# Antibody Fv variants against a DUF559 domain-containing protein

The target is a DUF559 domain-containing protein: MRANRRKNTGPEITLRRALREAGLSGYRLQWKVPGRPDIAYPGRKVAIFVNGCFWHMCPRCNLPLPRSNQDYWIPKLRRNKERDSEKREALEETGWTVITVWECEIRTEIEAVVGRIAHELDGRSKEL

Starting Fv (chains H: and L:, each numbered sequentially; target residues take no prefix): VH: QVQLVQSGAEVKKPGASVKVSCKGSGYRFKVHSMHWVRQAPGQRLEWIGEIRILINETKYNQKFKGRVTLTVDISASTAYMELSSLRSEDTAVYYCARAEFQLSSALDIWGQGTLVTVSS VL: DVVMTQSPLSLPVTPGEPASISCRSSQSLLYNNGNNRLNWYLQKPGQSPQLLIYGASNRASGVPDRFSGSGSGTDFTLKISRVEAEDVGVYYCMQTLHSPLTFGQGTKVEIK

Predicted complex (target, then binder):
Amino acid sequence: MRANRRKNTGPEITLRRALREAGLSGYRLQWKVPGRPDIAYPGRKVAIFVNGCFWHMCPRCNLPLPRSNQDYWIPKLRRNKERDSEKREALEETGWTVITVWECEIRTEIEAVVGRIAHELDGRSKEL
Amino acid sequence: QVQLVQSGAEVKKPGASVKVSCKGSGYRFKVHSMHWVRQAPGQRLEWIGEIRILINETKYNQKFKGRVTLTVDISASTAYMELSSLRSEDTAVYYCARAEFQLSSALDIWGQGTLVTVSS
Amino acid sequence: DVVMTQSPLSLPVTPGEPASISCRSSQSLLYNNGNNRLNWYLQKPGQSPQLLIYGASNRASGVPDRFSGSGSGTDFTLKISRVEAEDVGVYYCMQTLHSPLTFGQGTKVEIK
């Protein structure tokens, strides 16, 4: 089983649709900055990562490790968590705001997710 | 500043309908939900329902089943509550209130209230 | 429906003294993210309700430090450390976890 972080996943599509419905459609995909965020607003330096709950060890879900093949899974999941931290730090060092959005949040709390993103964007647009 | 401004007081006869408006300003109207709450004289606050604008979803207190309709006009940033088949027991102050999802869906901003009087 | 029960229903107070209001829910209000879906409101005479506390213990913007909330699950408390004349009115707890959303009966706080 491969890492589940791929472009245009179901949760990514759902979030992008909700952002468009909320009038926040000025984002870019595949923007070339550290970590390659799933969604970027480059003019305001807001980066959004949509993380799968299993692959990125979501603190909300706290999913159990697979019972078999732990020698494979434990190092893989640990490395993913380390990479998430490295991406965040690299972006923050250059003035980006980094928002992590979990797939469980998209499924159950999409308005809170959109509101959090809108809040960050509104704050930065007032810095002209 | 964030505010909600409601339409004026209404006097109705039993069996009639009333439609109360609630205009929001100073915030992103579509990314919040709007709730409606009423308070009969001397009684507790009573939840009527909500409309979650972003996902176009309504929920109603079953006590009002079939008599209440919640709608929005997004371009006017205005929410509406229509209550039909009015009875004297529907005499109350009707409030709109915004839910802020970042505050655990608390009703953080309230309209000024609209008195609806139903008298025979 | 989830029943919200406040105690006391009437609370005469002397300015400068503390006040405490209890709210009990017939079902747990603890959400799966660790937050309690319990809010407190003050309705001053002739006014709309205003939010005091959200998530059981968080003060809303502009609410004075003398107001604090505590509790979890089914039992919650609002405390006013030193009551002021402007604190008179009816206090309501409200749950937002279970449909329909429900309020307590209210606690009328008034000056002796």

All structures and outcomes here are computed predictions, and none is confirmed by experiment.

## Trial 1

L to E at position H:54 has a strongly negative predicted binding outlook. In CDR-H2, H:L54 rests against target E21, A22, E111 and V114, whereas the variant cannot be placed reliably. Glutamate probably fits badly because it brings a negative charge to a partly nonpolar patch flanked by two acids. The starting design remains the parent sequence, the best design so far.

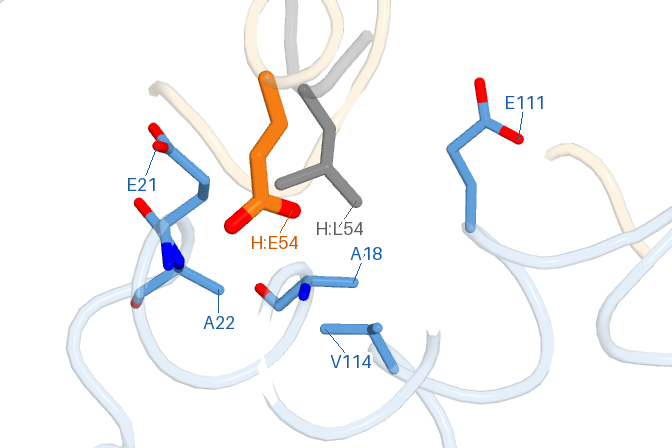
L to E at H:54 on the parent pose, with the old side chain gray, the new one orange and target A18, E21, A22, E111 and V114 blue. Each close-up shows one of several predicted models, with close polar atoms joined by dashes; a bond that most other predictions lack is treated as absent in the text.

## Trial 2

In this model, R to N at position H:28, Q to K at H:102 and N to D at L:33 appear to leave the Fv worse at binding. In the parent, H:R28 touches A118 and forms a salt bridge with D122, H:Q102 hydrogen-bonds to the A112 backbone, and L:N33 grazes R60 and E109. The new contacts are uncertain. Losing the salt bridge is plausibly costly, but no replacement is isolated, and none is kept.

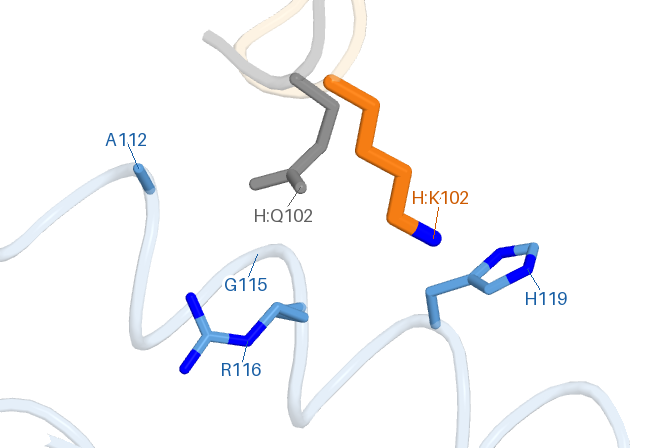
Q to K at H:102 on the parent pose, near target A112, R116 and H119.

## Trial 3

Introduced into the parent sequence, R to F at position H:52, L to F at H:54 and F to S at H:101 produce a large predicted loss in binding. All three original residues meet E111: H:R52 by a salt bridge, the others by packing. No dependable complex emerges. Lost charge, extra bulk at H:54 and a missing ring over A112 could each contribute. The parent stands.

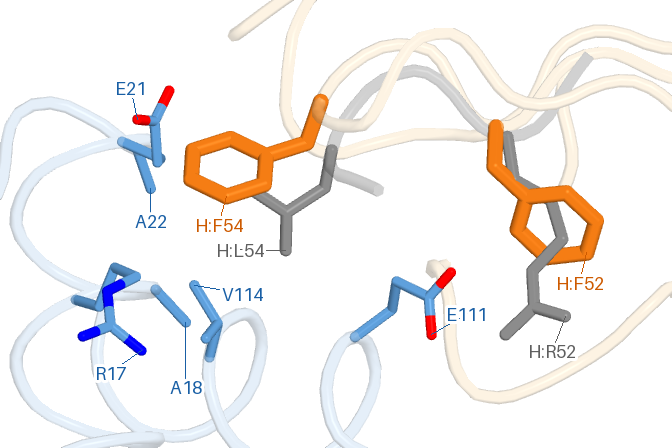
L to F at H:54 and R to F at H:52 on the parent pose, near target E21, A22, E111 and V114.

## Trial 4

F to Y at position H:101 with N to D at L:33 is predicted to make the Fv a tighter binder than its parent. Tyrosine preserves the ring's packing against E111 and A112, while L:D33 only brushes R60. Nearby in CDR-L1, L:Y31 gains packing and a hydrogen bond with E109, and L:N32 gains a hydrogen bond to R60. This closer light-chain engagement may explain the gain, though neither replacement can be credited alone. Both enter the parent sequence.

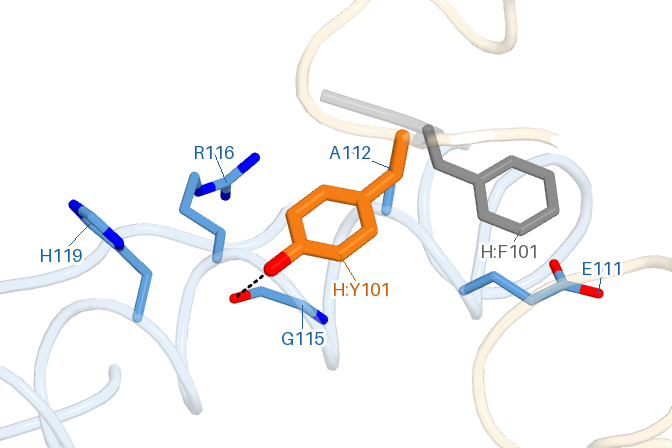
F to Y at H:101, near target E111, A112 and G115.

## Trial 5

For K to R at position H:30, V to M at H:31 and Y to E at H:101, the computed binding outlook is strongly negative. The parent's H:K30 holds E21 through a salt bridge, packing and a backbone hydrogen bond, H:V31 touches A22, and H:Y101 covers E111 and A112. The variant's placement is unresolved. An acid replacing the ring beside E111 is a likely liability, although the CDR-H1 changes may also matter. All are dropped.

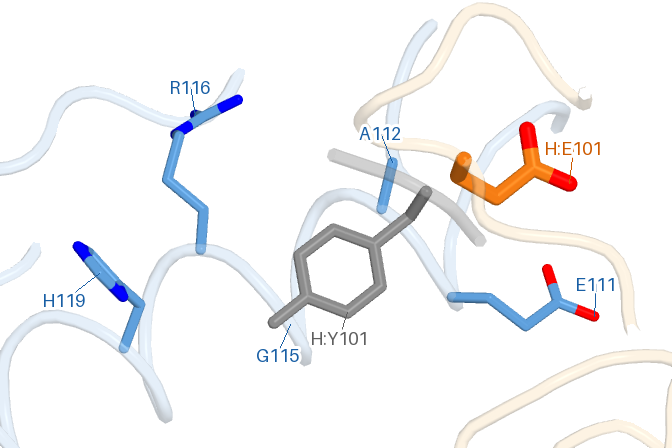
Y to E at H:101 on the parent pose, near target E111, A112 and R116.

## Trial 6

As modelled, V to D at position H:31, I to L at H:55 and Y to D at H:101 leave the Fv far worse at binding. The original side chains lie against A22, I110 and the E111–A112 pair, respectively, and their successors have no trustworthy contacts. Two added carboxylates may be repelled by this glutamate-rich surface, and the effect of the leucine cannot be separated. The parent is unchanged.

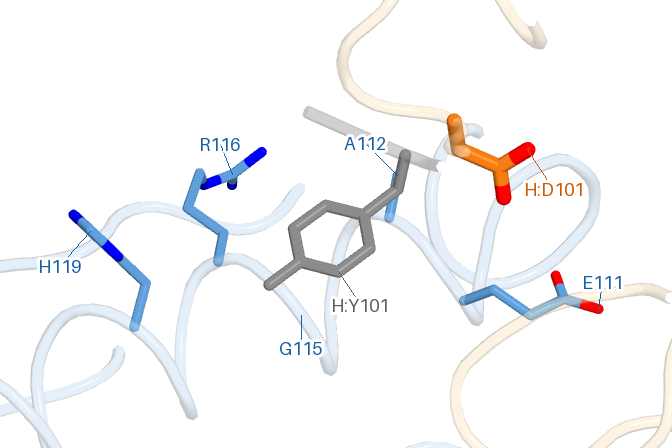
Y to D at H:101 on the parent pose, near target E111, A112 and G115.

## Trial 7

Made in the parent sequence, R to Y at position H:52 and Q to H at H:102 produce a large computed loss in binding. Beforehand, H:R52 pairs with E111 and H:Q102 hydrogen-bonds to target H119. Afterwards, the binding geometry is unclear. Tyrosine cannot form the salt bridge, which suggests, as in trial 3, that charge at H:52 matters. Neither replacement is retained.

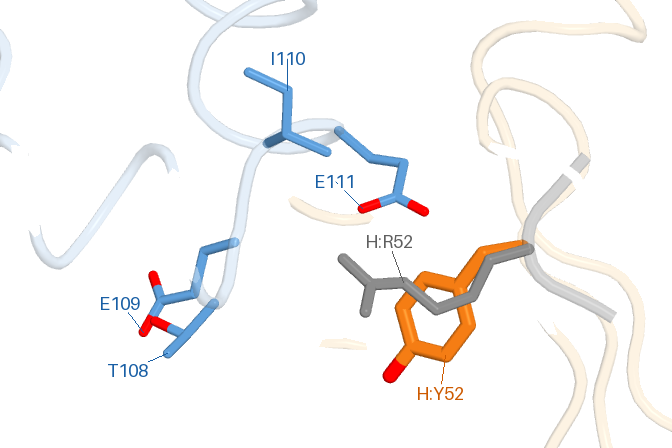
R to Y at H:52 on the parent pose, near target E109, I110 and E111.

## Trial 8

L to I at position H:54, Y to T at H:101 and N to H at L:32 are expected to make the Fv a far looser binder than its parent. They alter the leucine against E21, E111 and V114, the ring over A112 and a hydrogen-bond partner of R60, and no reliable arrangement results. Isoleucine branches closer to the backbone and threonine is much smaller than tyrosine, so poorer shape matching is one possible cause. The set is discarded.

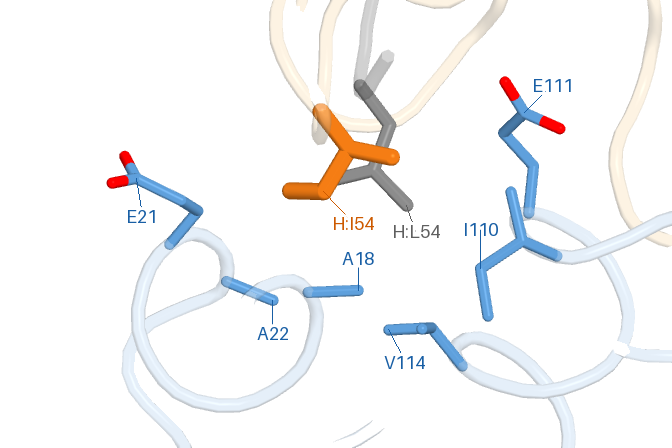
L to I at H:54, near target E21, A22, E111 and V114.

## Trial 9

R to L at position H:28 with N to L at L:32 has a strongly negative predicted binding outlook. In the parent, H:R28 bonds to the A22 backbone and pairs with D122, while L:N32 bonds to R60. The variant has no well-defined fit. Leucine side chains can make none of these polar interactions, which probably contributes to the loss. The parent sequence stays.

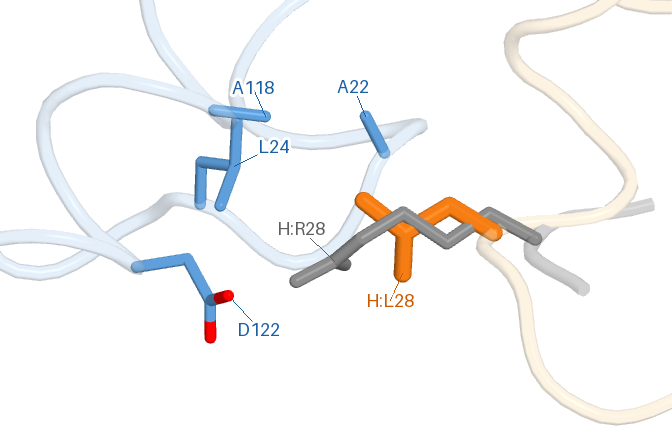
R to L at H:28, near target A22, L24, A118 and D122.

## Trial 10

In this model, R to D at position H:52, L to F at H:54 and D to M at L:33 appear to leave the Fv much worse at binding. The new interface is indeterminate, but aspartate would turn the salt bridge with E111 into a repulsion, and phenylalanine may crowd the leucine's site by V114. L:D33 only skims R60, making its replacement a less obvious cause. Nothing carries forward.

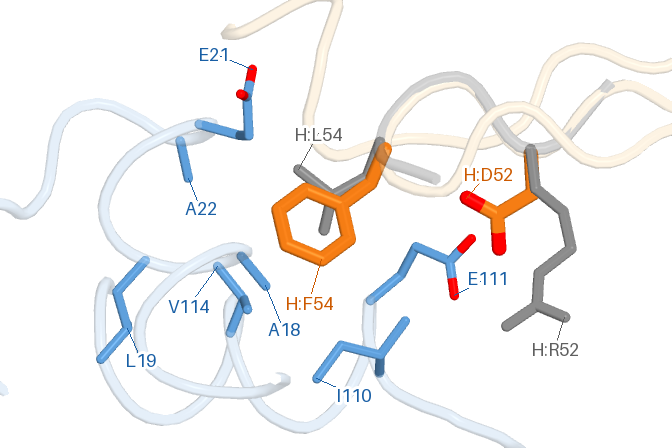
L to F at H:54 and R to D at H:52 on the parent pose, near target E21, E111 and V114.

## Trial 11

Introduced into the parent sequence, R to Y at position H:52 and L to M at H:54 produce a steep predicted loss in binding. The charge pair with E111 is again removed, and a more flexible side chain replaces the leucine against E21, E111 and V114. The Fv cannot be positioned with confidence. Since methionine stays nonpolar, the lost charge is the readier explanation, though it is not tested alone. Both replacements are set aside.

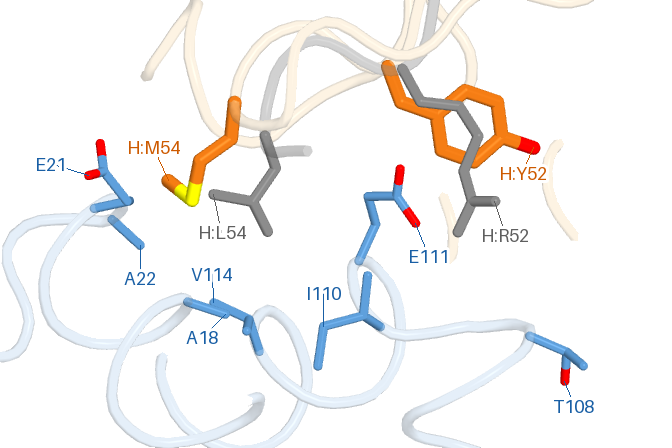
L to M at H:54 and R to Y at H:52 on the parent pose, near target E21, I110, E111 and V114.

## Trial 12

D to P at position L:33 is predicted to make binding neither tighter nor looser. Aspartate's glancing contact with R60 disappears, and proline finds no lasting partner. The hydrogen bond from L:N32 to R60 also goes, as does the packing of L:Y31 with E109 and H:V31 with A22. These contacts therefore seem dispensable here. The parent keeps L:D33.

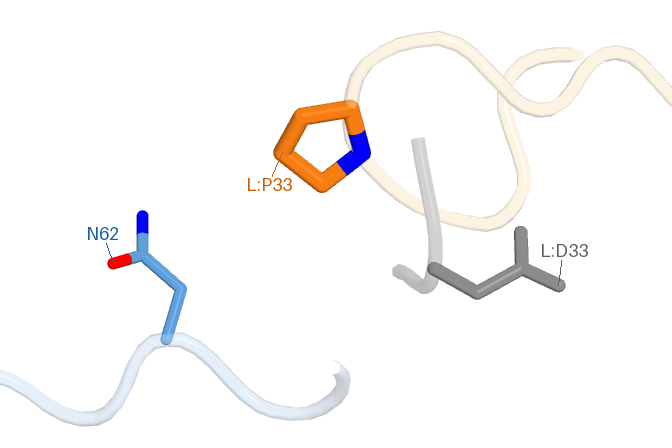
D to P at L:33, with the parent laid onto the new pose, near target N62.

## Trial 13

A to L at position H:99 has a positive predicted binding outlook. Neither residue makes a persistent target contact. Elsewhere, H:Q102 regains its hydrogen bond to the A112 backbone, and H:V31 loses touch with A22. The larger side chain may help shape CDR-H3, but the contacts do not establish a cause. H:L99 joins the parent sequence.

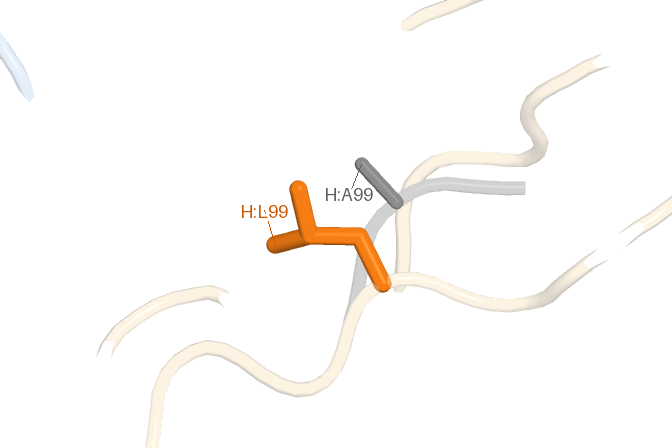
A to L at H:99, with no target residue close enough to draw.

## Trial 14

As modelled, Y to L at position H:101 leaves the Fv worse at binding. Leucine still meets E111 and A112 and also reaches E109. However, H:Q102 loses its bond to the A112 backbone, and L:Y31 no longer packs against E109. A flat aromatic ring may support the surrounding interface better than a branched aliphatic group does. Tyrosine stays.

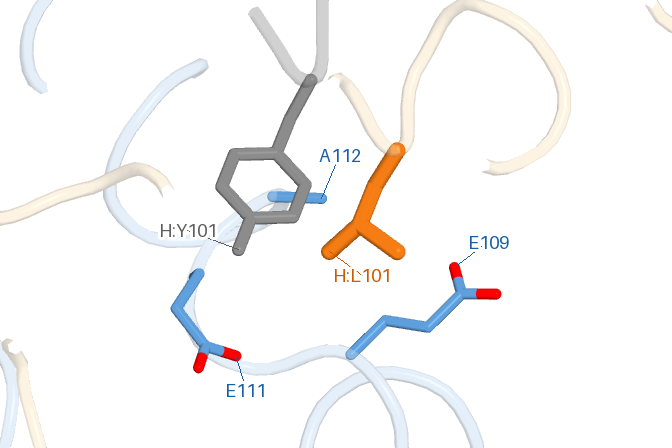
Y to L at H:101, near target E109, E111 and A112.

## Trial 15

Introduced into the parent sequence, R to K at position H:52, Q to K at H:102 and N to S at L:32 produce a predicted gain in binding. H:K52 preserves the packing and salt bridge with E111, and L:S32 preserves the hydrogen bond to R60. H:K102 trades glutamine's contacts with A112 and R116 for packing against target H119 and a salt bridge to E120. Meanwhile, H:R28 gains hydrogen bonds to the A22 and G23 backbone and contact with target L24, while L:R37 loses a salt bridge to E109.

The E120 pairing may help, but H:K102 also appears in the unfavorable combination of trial 2, so the credit belongs to the set. All three are kept.

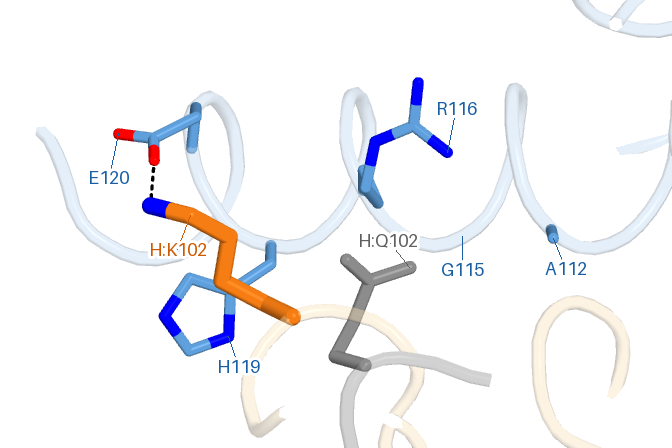
Q to K at H:102, near target A112, R116, H119 and E120.

## Best design and target preferences

The trial 15 variant is the best overall and is predicted to bind far better than the start. It carries H:K52, H:L99, H:Y101, H:K102, L:S32 and L:D33.

Its sequence is: VH: QVQLVQSGAEVKKPGASVKVSCKGSGYRFKVHSMHWVRQAPGQRLEWIGEIKILINETKYNQKFKGRVTLTVDISASTAYMELSSLRSEDTAVYYCARLEYKLSSALDIWGQGTLVTVSS VL: DVVMTQSPLSLPVTPGEPASISCRSSQSLLYSDGNNRLNWYLQKPGQSPQLLIYGASNRASGVPDRFSGSGSGTDFTLKISRVEAEDVGVYYCMQTLHSPLTFGQGTKVEIK

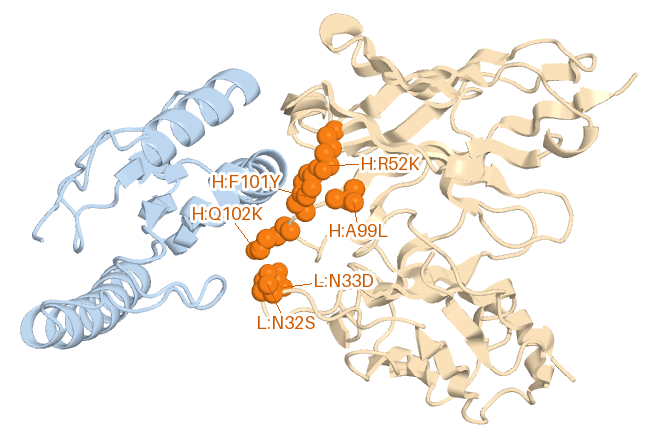
The whole final complex, with the target pale blue, the Fv pale orange and side chains that differ from the start as orange spheres.

The predictions favor positive side chains facing the acids on the target's helices: H:R28 at D122, H:K30 at E21, lysine or arginine at H:52 for E111 and, in the final combination, H:K102 at E120. Between these, they favor leucine at H:54 against A22 and V114, and an aromatic ring at H:101 over E111 and A112. Leucine at H:99 appears to help indirectly. The light chain adds hydrogen bonds from L:Y31 to E109 and from a small polar residue at L:32 to R60, although the latter bond seems optional and L:33 tolerates proline.

The predictions argue most directly against glutamate at H:54 and leucine at H:101, each tested alone. Combined replacements also caution against removing the positive charge at H:28 or H:52, changing the leucine's shape at H:54, or placing small or acidic residues at H:101.